# Recognition of an S4 RNA-binding domain by an antibody Fv

A protein surface that mixes charged, polar and hydrophobic groups poses an awkward problem: a binder must repay each polar group for the water it loses while still fitting closely against the hydrocarbon nearby. The site considered here, on the S4 RNA-binding domain of small ribosomal subunit protein uS4 from Thermoplasma acidophilum, presented such a mixture. All structures and binding effects described below were inferred by computation, and none was observed experimentally.

Target sequence: RRLQTIVFRKNLAISVRQARQLITHGHISVAGRRVTVPGMLVEAKDEDTIAYEENSPVANELHPI

Starting antibody Fv: VH: QVQLQESGAGLVKPSETLSLTCGVAGGSFSGYYWSWIRQPPGKGLEWIGEISSDGSSYYNPSLKSRVTISVDTSKSQFSLKLSSVTAADTAVYYCARQSMLIGRGGYFYYWGQGTLVTVSS VL: DIQMTQSPSILSASVGDRVTITCRASQSIYINLAWYQQKPGKAPTLVIYDATKLQSGVPSRFSGTESGTEFTLTISSLQPDDFATYYCQQNFDDPLTFGQGTKLEIK

Computed backbone of the complex, before any changes:
């Protein structure tokens, strides 16, 4: 599945479109590394590693994006 | 208040490149996505694509092979080039700002007035 | 691509009527839907965003509903200024797509 779809499904974004923007602007990590390719195919083993980038302003907020 | 205004040639020959510029006045240019949307006369609206102020672009797959959207942040401008035009590309072309980059985006409150581009020999 | 299908294509009504325009998405888009009004020779203007939220400055006679993949725009008492073409637009996934439009005209 595409990274942007999984970011949405894991509630890190409110739409698939917002997920693309978050990824493109460097707010998303996979297996601890920042990924900026929304269409990246994510293996099942890596899906649970998807998170906000540690230093992203989005990661420091207490409310949904 | 943010104001957007389209400019460029209103007549383009078939097989040539359509070129438009949108000037943005008022408000901040950074932190938003900027879109091109077109409407053939008497028809509905078609989203062409978008660009962020840092140069990240995304194009409608239906037009992707022919579209380039560019940004010039120093001039608060963004542009559209559509290559290899035919009569089917005759439309009113609008530039528009998408709502907030991090918030819920993808809908348009601020639009330019639109400019008709006719593709004719 | 997410297809947005509007109905009816043309709606004839009189001042004072209650009118409803329908838009269906080809898949779930949650609340990611906007409605626009467009008058001839003018750019579209935003009426409703997030399926049900009224844009600032829009009269309260306009309202939106969402149920599954079906969305409605309702004008409770039609005024002369409301005769226009209306478009829905999804903002859930790329590419952004619009319905084909509903022309609301005087009976």
């Amino acid at each position: 599945r595409r990274l942007q779809t999984i970011v949405f499904r894991k509630n890190l974004a409110i739409s698939v479109r917002q997920a693309r923007q978050l990824i493109t602007h460097g707010h998303i990590s996979v297996a601890g590394r920042r990924v900026t390719v929304p269409g990246m195919l994510v293996e099942a083993k890596d899906e649970d590693t998807i998170a906000y980038e540690e230093n992203s302003p989005v990661a420091n907020e207490l409310h949904p994006i | 208040q943010v104001q957007l205004q389209e400019s460029g040639a209103g007549l383009v020959k078939p097989s040539e490149t359509l070129s438009l510029t949108c000037g943005v006045a008022g408000g901040s240019f950074s932190g938003y996505y900027w879109s091109w949307i077109r409407q053939p006369p008497g028809k509905g609206l078609e989203w062409i694509g978008e660009i962020s102020s840092d140069g990240s672009s995304y194009y409608n797959p239906s037009l992707k092979s022919r579209v380039t959207i560019s940004v010039d942040t120093s001039k608060s401008q963004f542009s559209l080039k559509l290559s290899s035009v035919t009569a089917a590309d005759t439309a009113v072309y609008y530039c528009a700002r998408q709502s907030m980059l991090i918030g819920r985006g993808g809908y348009f409150y601020y639009w330019g007035q639109g400019t008709l581009v006719t593709v004719s020999s | 691509d997410i297809q947005m299908t509007q109905s009816p294509s043309i709606l004839s009504a009189s001042v004072g009527d209650r009118v409803t325009i329908t838009c269906r998405a080809s898949q779930s888009i949650y609340i990611n839907l906007a409605w626009y009004q467009q008058k001839p020779g003018k750019a579209p203007t935003l009426v409703i965003y997030d399926a049900t939220k009224l844009q600032s400055g829009v009269p309260s006679r306009f309202s939106g509903t969402e149920s599954g993949t079906e969305f409605t725009l309702t004008i409770s008492s039609l005024q002369p200024d409301d005769f226009a073409t209306y478009y829905c637009q999804q903002n859930f996934d790329d590419p952004l797509t619009f319905g084909q439009g509903t022309k609301l005209e005087i009976k």

Numbering runs sequentially along each chain and follows no antibody scheme. Binder residues are labelled heavy-chain or light-chain; all others belong to the target.

In the starting model, heavy-chain Glu50 and light-chain Asp94 paired with target Arg17 and Arg20, light-chain Phe92 lay against Phe8, and heavy-chain Tyr33 and Asp54 hydrogen-bonded to target His25. Each variant was built from and compared with the incumbent, the best design up to that point.

## 1. Proline at heavy-chain 105

The first variant had proline in place of heavy-chain Gly105, a CDR-H3 residue that only grazed target Arg17. Predicted affinity rose, and this design became the incumbent. The proline rested against Arg17, Gln18 and Gln21, while heavy-chain Met100 gained contact with target His25, and heavy-chain Leu101 with target Gln21 and Leu22. The ring probably supplied packing surface and restrained a flexible loop.

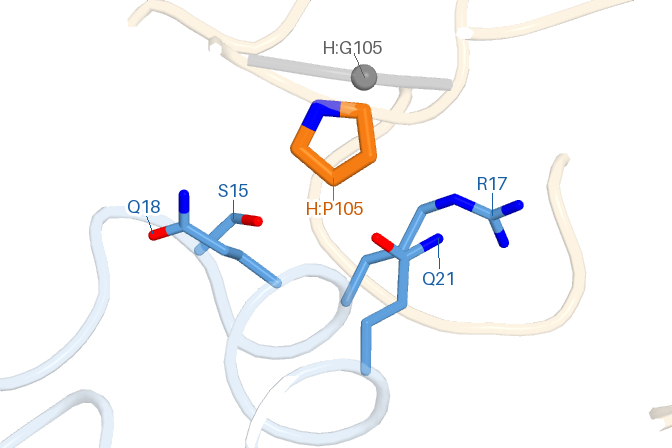
Proline (orange) in place of heavy-chain Gly105 (gray), with target Ser15, Arg17, Gln18 and Gln21 (blue). Each close-up shows one of several predicted models, with close polar atoms joined by dashes; the text goes by what most predictions agree on, which may be fewer bonds.

## 2. Aspartate at heavy-chain 50 and light-chain 32

Aspartate in place of heavy-chain Glu50, the CDR-H2 partner of target Arg17 and Arg20, was combined with aspartate in place of light-chain Asn32, which brushed Ile14 and Ser15 from CDR-L1. The variant ranked far lower. No reliable binding geometry emerged. The shorter heavy-chain acid may have fallen short of the arginines, but neither mutation was tested alone.

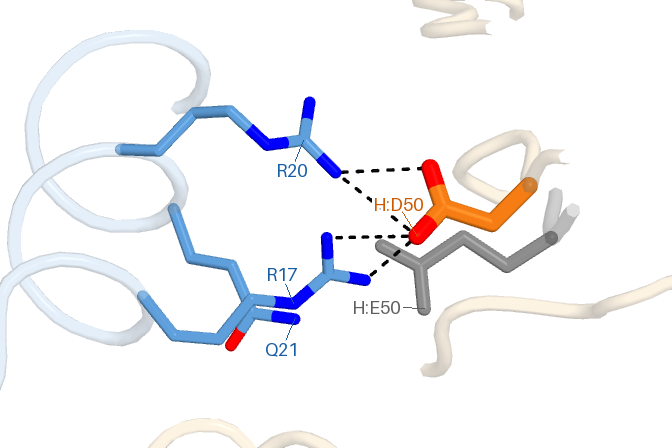
Aspartate in place of heavy-chain Glu50, with target Arg17, Arg20 and Gln21.

## 3. Glutamine at light-chain 94

In CDR-L3, glutamine was put in place of light-chain Asp94, which formed salt bridges with target Arg17 and Arg20. Computed binding went down steeply, and the antibody could not be placed with confidence. An amide can hydrogen-bond to arginine but cannot offset its charge, which likely mattered here.

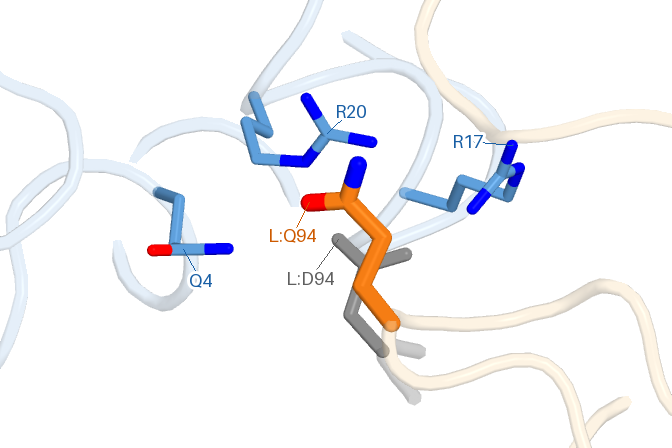
Glutamine in place of light-chain Asp94, laid onto the earlier pose, with target Gln4, Arg17 and Arg20.

## 4. Arginine at light-chain 91

This variant carried arginine in place of light-chain Asn91, a CDR-L3 residue in marginal contact with target Ser15 and Arg17. The predicted effect was strongly negative. With no dependable model of the complex, crowding and repulsion from Arg17 remained only plausible explanations.

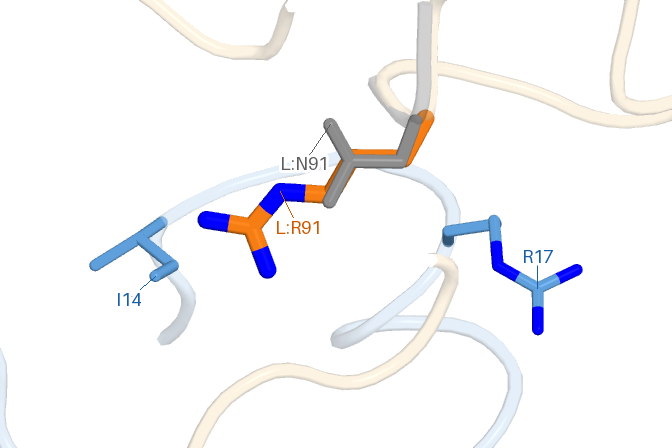
Arginine in place of light-chain Asn91, with target Ile14 and Arg17.

## 5. Alanine at heavy-chain 58

Alanine was tried in place of heavy-chain Tyr58, whose ring in CDR-H2 lay against target Arg20. The modelled interface deteriorated. Alanine kept no persistent contact with the target, suggesting that the aromatic side chain had provided useful cover for the arginine.

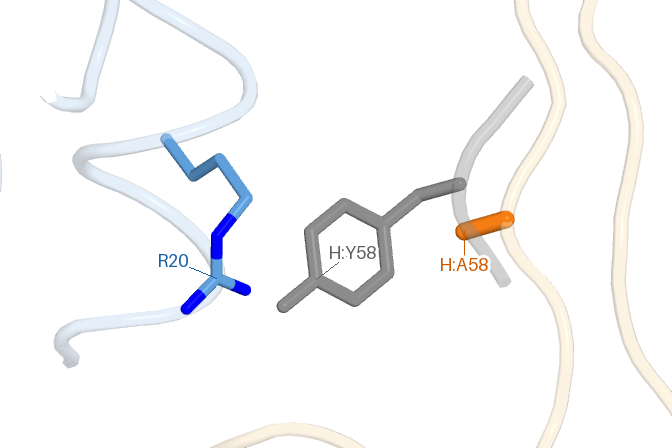
Alanine in place of heavy-chain Tyr58, with target Arg20.

## 6. Glutamate at light-chain 91

Glutamate went in place of light-chain Asn91, at the fringe of target Ser15 and Arg17. Predicted affinity was essentially unchanged, and the incumbent stayed. The glutamate made equally faint contact. Light-chain Asn32 gained a hydrogen bond to the backbone of target Ile14, while heavy-chain Met100 and Leu101 lost their packing, so gains and losses may have cancelled.

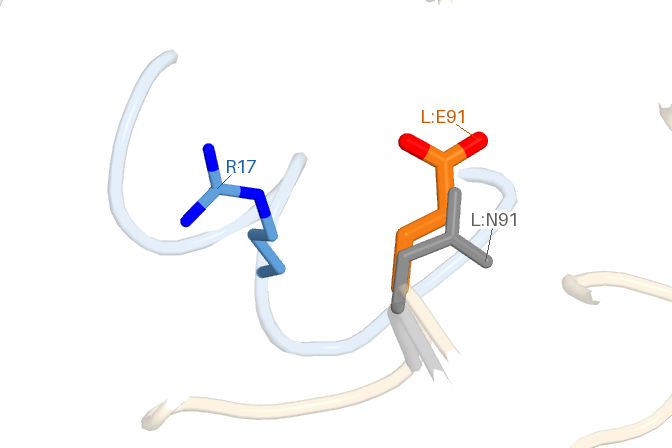
Glutamate in place of light-chain Asn91, with target Arg17.

## 7. Tyrosine at light-chain 92

The mutation was tyrosine in place of light-chain Phe92, a CDR-L3 residue that nestled against target Phe8, Ser15 and Val16 and bonded backbone to backbone with Val16 and Arg17. The variant ranked lower. Tyrosine preserved all these contacts, so they did not explain the result. One possibility is that the added hydroxyl lost water without finding a partner.

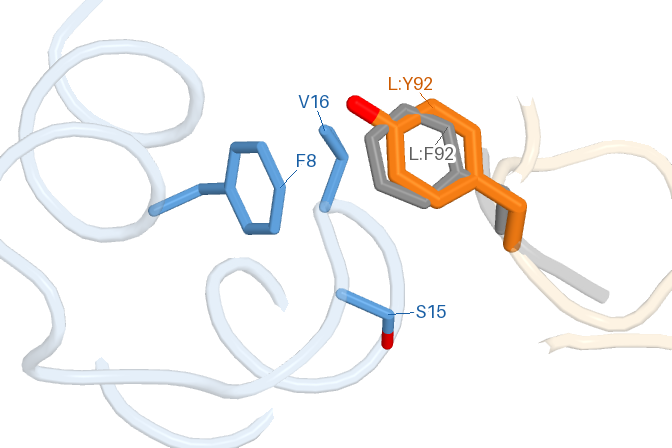
Tyrosine in place of light-chain Phe92, with target Phe8, Ser15 and Val16.

## 8. Serine at light-chain 94

Serine was introduced in place of light-chain Asp94, the acid paired with target Arg17 and Arg20. Predicted affinity fell sharply, and the binding mode became uncertain. A small neutral residue had now fared like the larger glutamine, pointing to charge as the likely requirement.

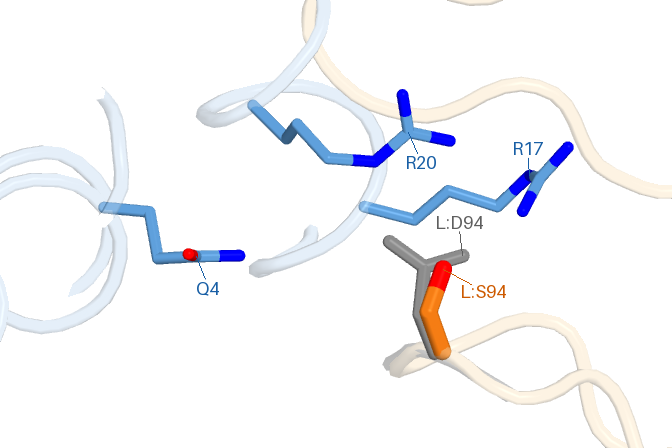
Serine in place of light-chain Asp94, laid onto the earlier pose, with target Gln4, Arg17 and Arg20.

## 9. Aspartate at light-chain 91

Here aspartate stood in place of light-chain Asn91, which skimmed target Ser15 and Arg17. Computed binding went up, and the mutation was carried forward. Its own contacts remained slight, but CDR-H3 rearranged. Heavy-chain Gln98 and the backbone of heavy-chain Gly103 hydrogen-bonded to target Gln21, heavy-chain Ile102 met His25, and heavy-chain Met100 and Leu101 lost their packing. Negative charge near Arg17 may have helped, although the absence of a gain with glutamate suggested that length also mattered.

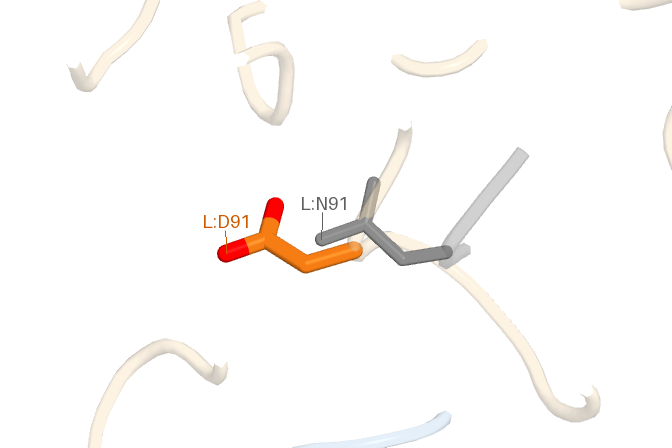
Aspartate in place of light-chain Asn91, with no target residue close enough to be drawn.

## 10. Aspartate at heavy-chain 52

In CDR-H2, aspartate was put in place of heavy-chain Ser52, which lightly touched target His25. The predicted effect was negative. The acid engaged His25 no more closely, heavy-chain Asp54 and Ile102 lost their contacts with that histidine, and heavy-chain Gly103 lost its bond to Gln21. A poorly partnered carboxylate may have disturbed the neighbouring acid.

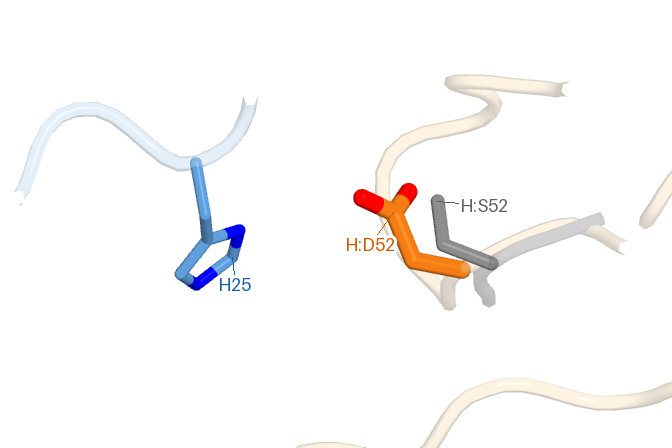
Aspartate in place of heavy-chain Ser52, with target His25.

## 11. Aspartate at heavy-chain 52 and arginine at heavy-chain 103

Aspartate in place of heavy-chain Ser52, at the edge of target His25, was now paired with arginine in place of heavy-chain Gly103, whose backbone in CDR-H3 bonded to Gln18 and Gln21. The variant ranked higher, and both mutations entered the incumbent.

The antibody shifted on the target, and the arginine formed a salt bridge with Glu61. Heavy-chain Asp52 and Glu50 both hydrogen-bonded to target His25, taking over from heavy-chain Tyr33 and Asp54. Since the aspartate alone had been unfavorable, the arginine probably enabled a pose in which that acid found a partner. Arginine alone was not tested.

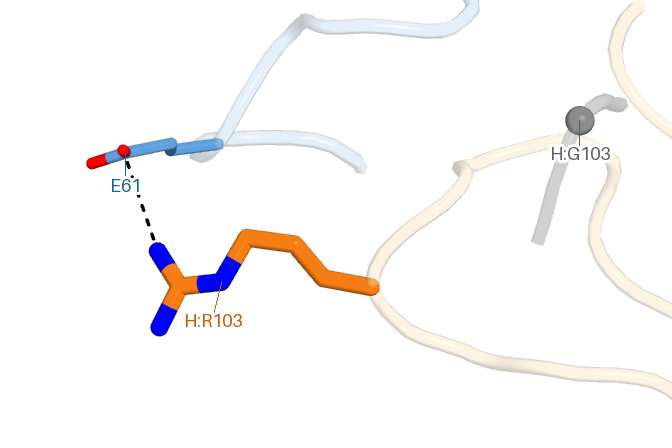
Arginine in place of heavy-chain Gly103, with target Glu61 and the old binder laid onto the new pose.

## 12. Tyrosine at heavy-chain 100

Tyrosine went in place of heavy-chain Met100, a CDR-H3 residue that now lay against target His27, Pro57 and Val58. The modelled interface deteriorated badly. The pose moved, and tyrosine packed against and hydrogen-bonded to His25, while heavy-chain Glu50 lost its hold on that residue. The rigid ring apparently could not fit where flexible methionine had.

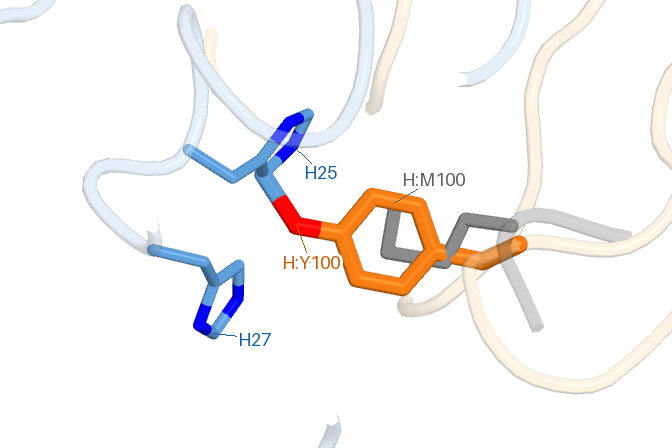
Tyrosine in place of heavy-chain Met100, with target His25 and His27 and the old binder laid onto the new pose.

## 13. Aspartate at heavy-chain 51 and histidine at light-chain 92

This variant had aspartate in place of heavy-chain Ile51, which scarcely reached target His25 from CDR-H2, and histidine in place of light-chain Phe92, the ring against Phe8, Ser15 and Val16. Computed binding went down markedly. In a shifted pose, histidine retained the phenylalanine's contacts, the aspartate had no lasting target partner, and heavy-chain Glu50 parted from Gln21. Either exchange of a hydrophobic residue for a polar one could have been responsible.

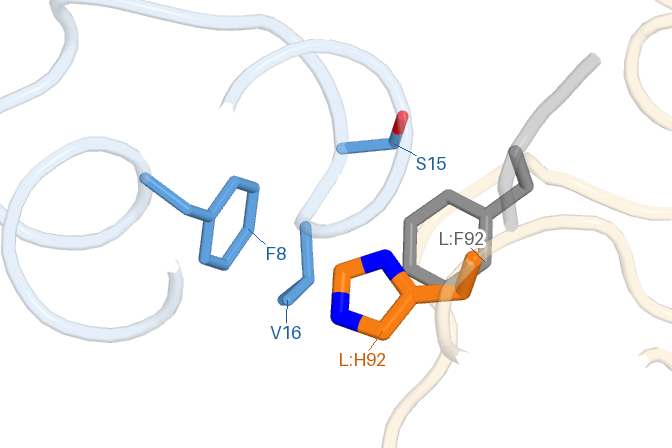
Histidine in place of light-chain Phe92, with target Phe8, Ser15 and Val16.

## 14. Phenylalanine at heavy-chain 100

Phenylalanine was tried in place of heavy-chain Met100, the neighbour of target His27, Pro57 and Val58. This design ranked much lower. The ring settled instead on Gln18, Gln21 and Leu22, and heavy-chain Glu50 again lost His25. Both aromatics had left the methionine's site, implicating ring shape more than the tyrosine hydroxyl.

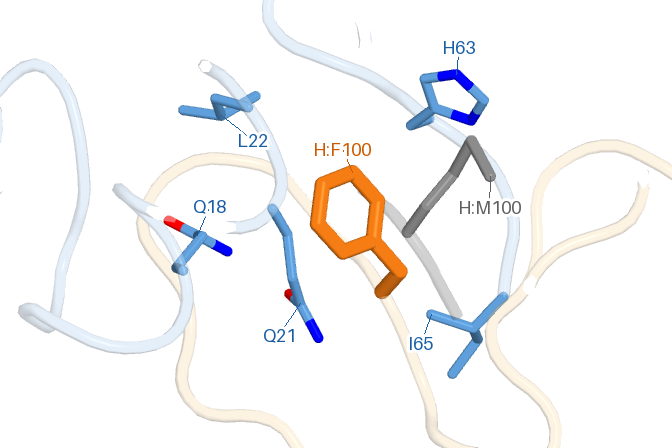
Phenylalanine in place of heavy-chain Met100, with target Gln18, Gln21 and Leu22 and the old binder laid onto the new pose.

## 15. Lysine at heavy-chain 102

Lysine was put in place of heavy-chain Ile102. This CDR-H3 residue sat among target Gln18, Leu22, Val58 and Ala59, with its backbone bonded to Gln18 and to the backbone of Val58. Predicted affinity fell a long way. Lysine made only glancing contacts, even with Glu61. A largely hydrophobic recess probably could not compensate for desolvating its charge.

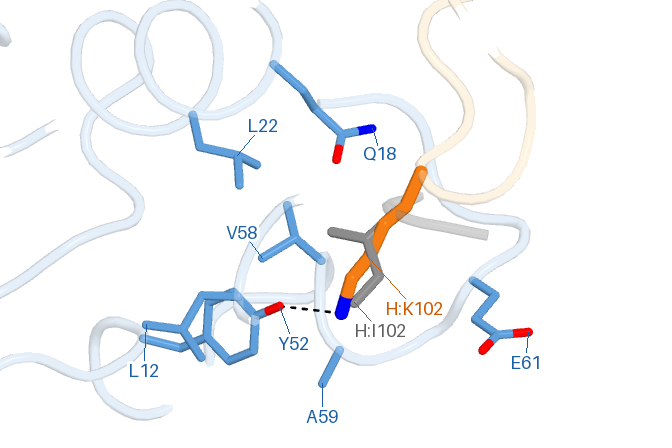
Lysine in place of heavy-chain Ile102, with target Gln18, Leu22, Val58, Ala59 and Glu61.

## 16. Asparagine at heavy-chain 52 and serine at light-chain 91

Asparagine in place of heavy-chain Asp52, a hydrogen-bond partner of target His25, accompanied serine in place of light-chain Asp91, whose backbone now bonded to Ser15. The predicted effect was large and negative. Both bonds disappeared as the pose shifted, though asparagine still touched His25, which returned to bonding with heavy-chain Tyr33 and Asp54. Loss of negative charge was a plausible cause, but could not be assigned to one position.

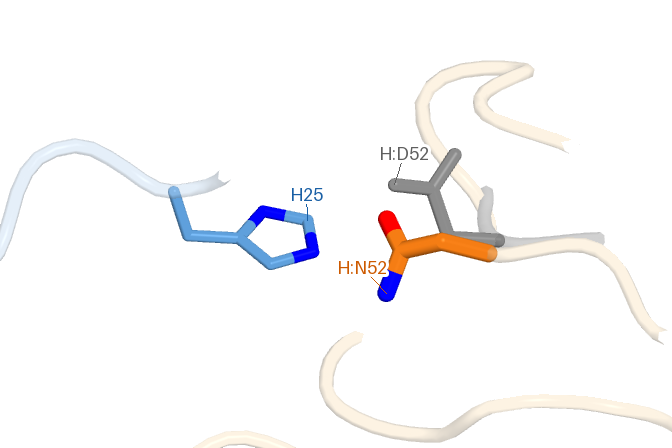
Asparagine in place of heavy-chain Asp52, with target His25 and the old binder laid onto the new pose.

## 17. Isoleucine at heavy-chain 101

The mutation was isoleucine in place of heavy-chain Leu101, which leaned on target Val58 and His63 from CDR-H3. Computed binding went down. Isoleucine lay against Ala59, Asn60 and Glu61 instead. Branching nearer the backbone may have steered it onto this more polar stretch.

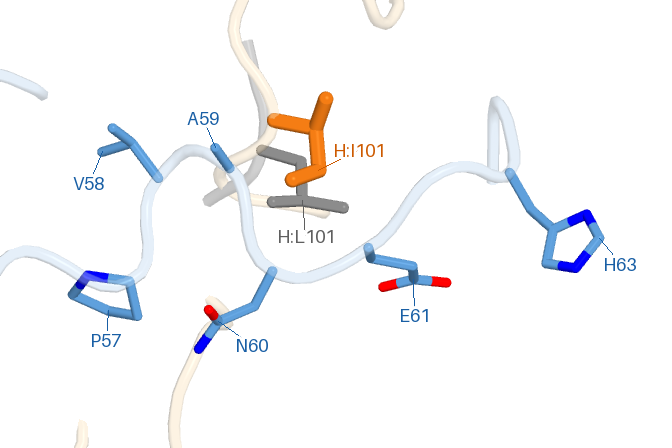
Isoleucine in place of heavy-chain Leu101, with target Val58, Ala59, Asn60, Glu61 and His63.

## 18. Proline at heavy-chain 102 and alanine at heavy-chain 105

Proline in place of heavy-chain Ile102, seated among target Gln18, Leu22, Val58 and Ala59, came with alanine in place of heavy-chain Pro105, by now resting on Ile14. The modelled interface deteriorated severely. The new proline kept the backbone bond to Gln18 but packed against target Tyr52, and alanine hardly reached Ile14. Proline lacks an amide hydrogen, which could explain the lost backbone bond to Val58, although the effects of the mutations were not separated.

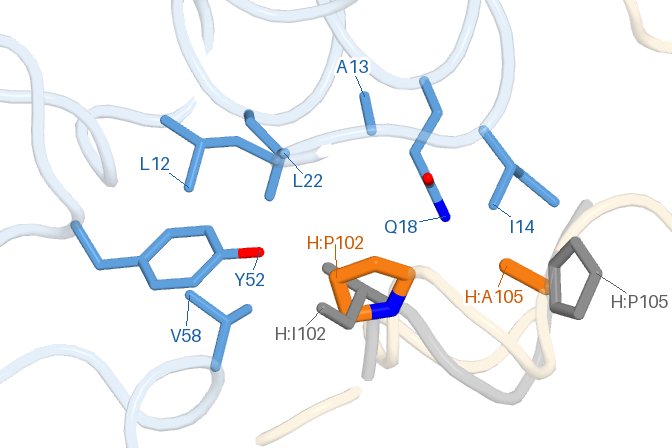
Proline in place of heavy-chain Ile102 and alanine in place of heavy-chain Pro105, with target Ile14, Gln18, Leu22, Tyr52 and Val58.

## The resulting design

Variant 11 was the best overall, carrying heavy-chain Asp52, Arg103 and Pro105 together with light-chain Asp91. It ranked far higher than the starting design, and its interface was predicted with moderate confidence.

Final sequence: VH: QVQLQESGAGLVKPSETLSLTCGVAGGSFSGYYWSWIRQPPGKGLEWIGEIDSDGSSYYNPSLKSRVTISVDTSKSQFSLKLSSVTAADTAVYYCARQSMLIRRPGYFYYWGQGTLVTVSS VL: DIQMTQSPSILSASVGDRVTITCRASQSIYINLAWYQQKPGKAPTLVIYDATKLQSGVPSRFSGTESGTEFTLTISSLQPDDFATYYCQQDFDDPLTFGQGTKLEIK

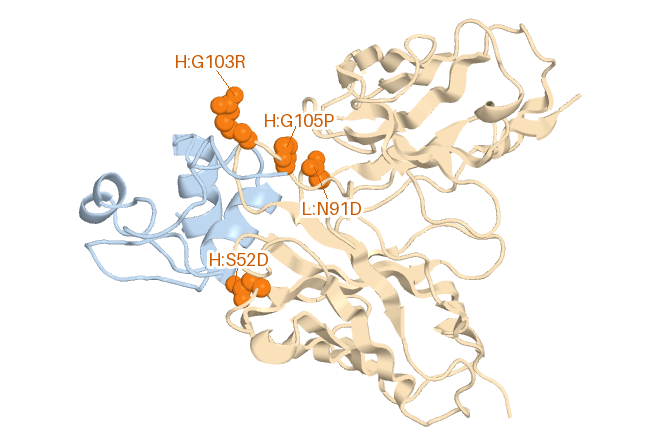
The final complex, with the target pale blue, the binder pale orange and side chains that differ from the start as orange spheres.

## What this target asks of a binder

The predictions favored acids facing target Arg17 and Arg20. The evidence was clearest for light-chain Asp94 and less direct for heavy-chain Glu50. Nearby, they preferred a short acid at light-chain 91, an aromatic ring at heavy-chain 58 against Arg20, and phenylalanine at light-chain 92 against Phe8 and Val16.

In CDR-H3 they favored nonpolar side chains of particular shapes: flexible methionine at heavy-chain 100, leucine at 101 and isoleucine at 102, all gathered around target Val58, with proline at heavy-chain 105. Heavy-chain Arg103 and Asp52 were favored as a pair, reaching target Glu61 and His25 respectively.

The predictions argued against neutral residues at light-chain 94, arginine at light-chain 91 and an added hydroxyl at light-chain 92. In the heavy chain, they disfavored aromatic rings at 100, branching near the backbone at 101, lysine at 102, and aspartate at 52 without the accompanying arginine.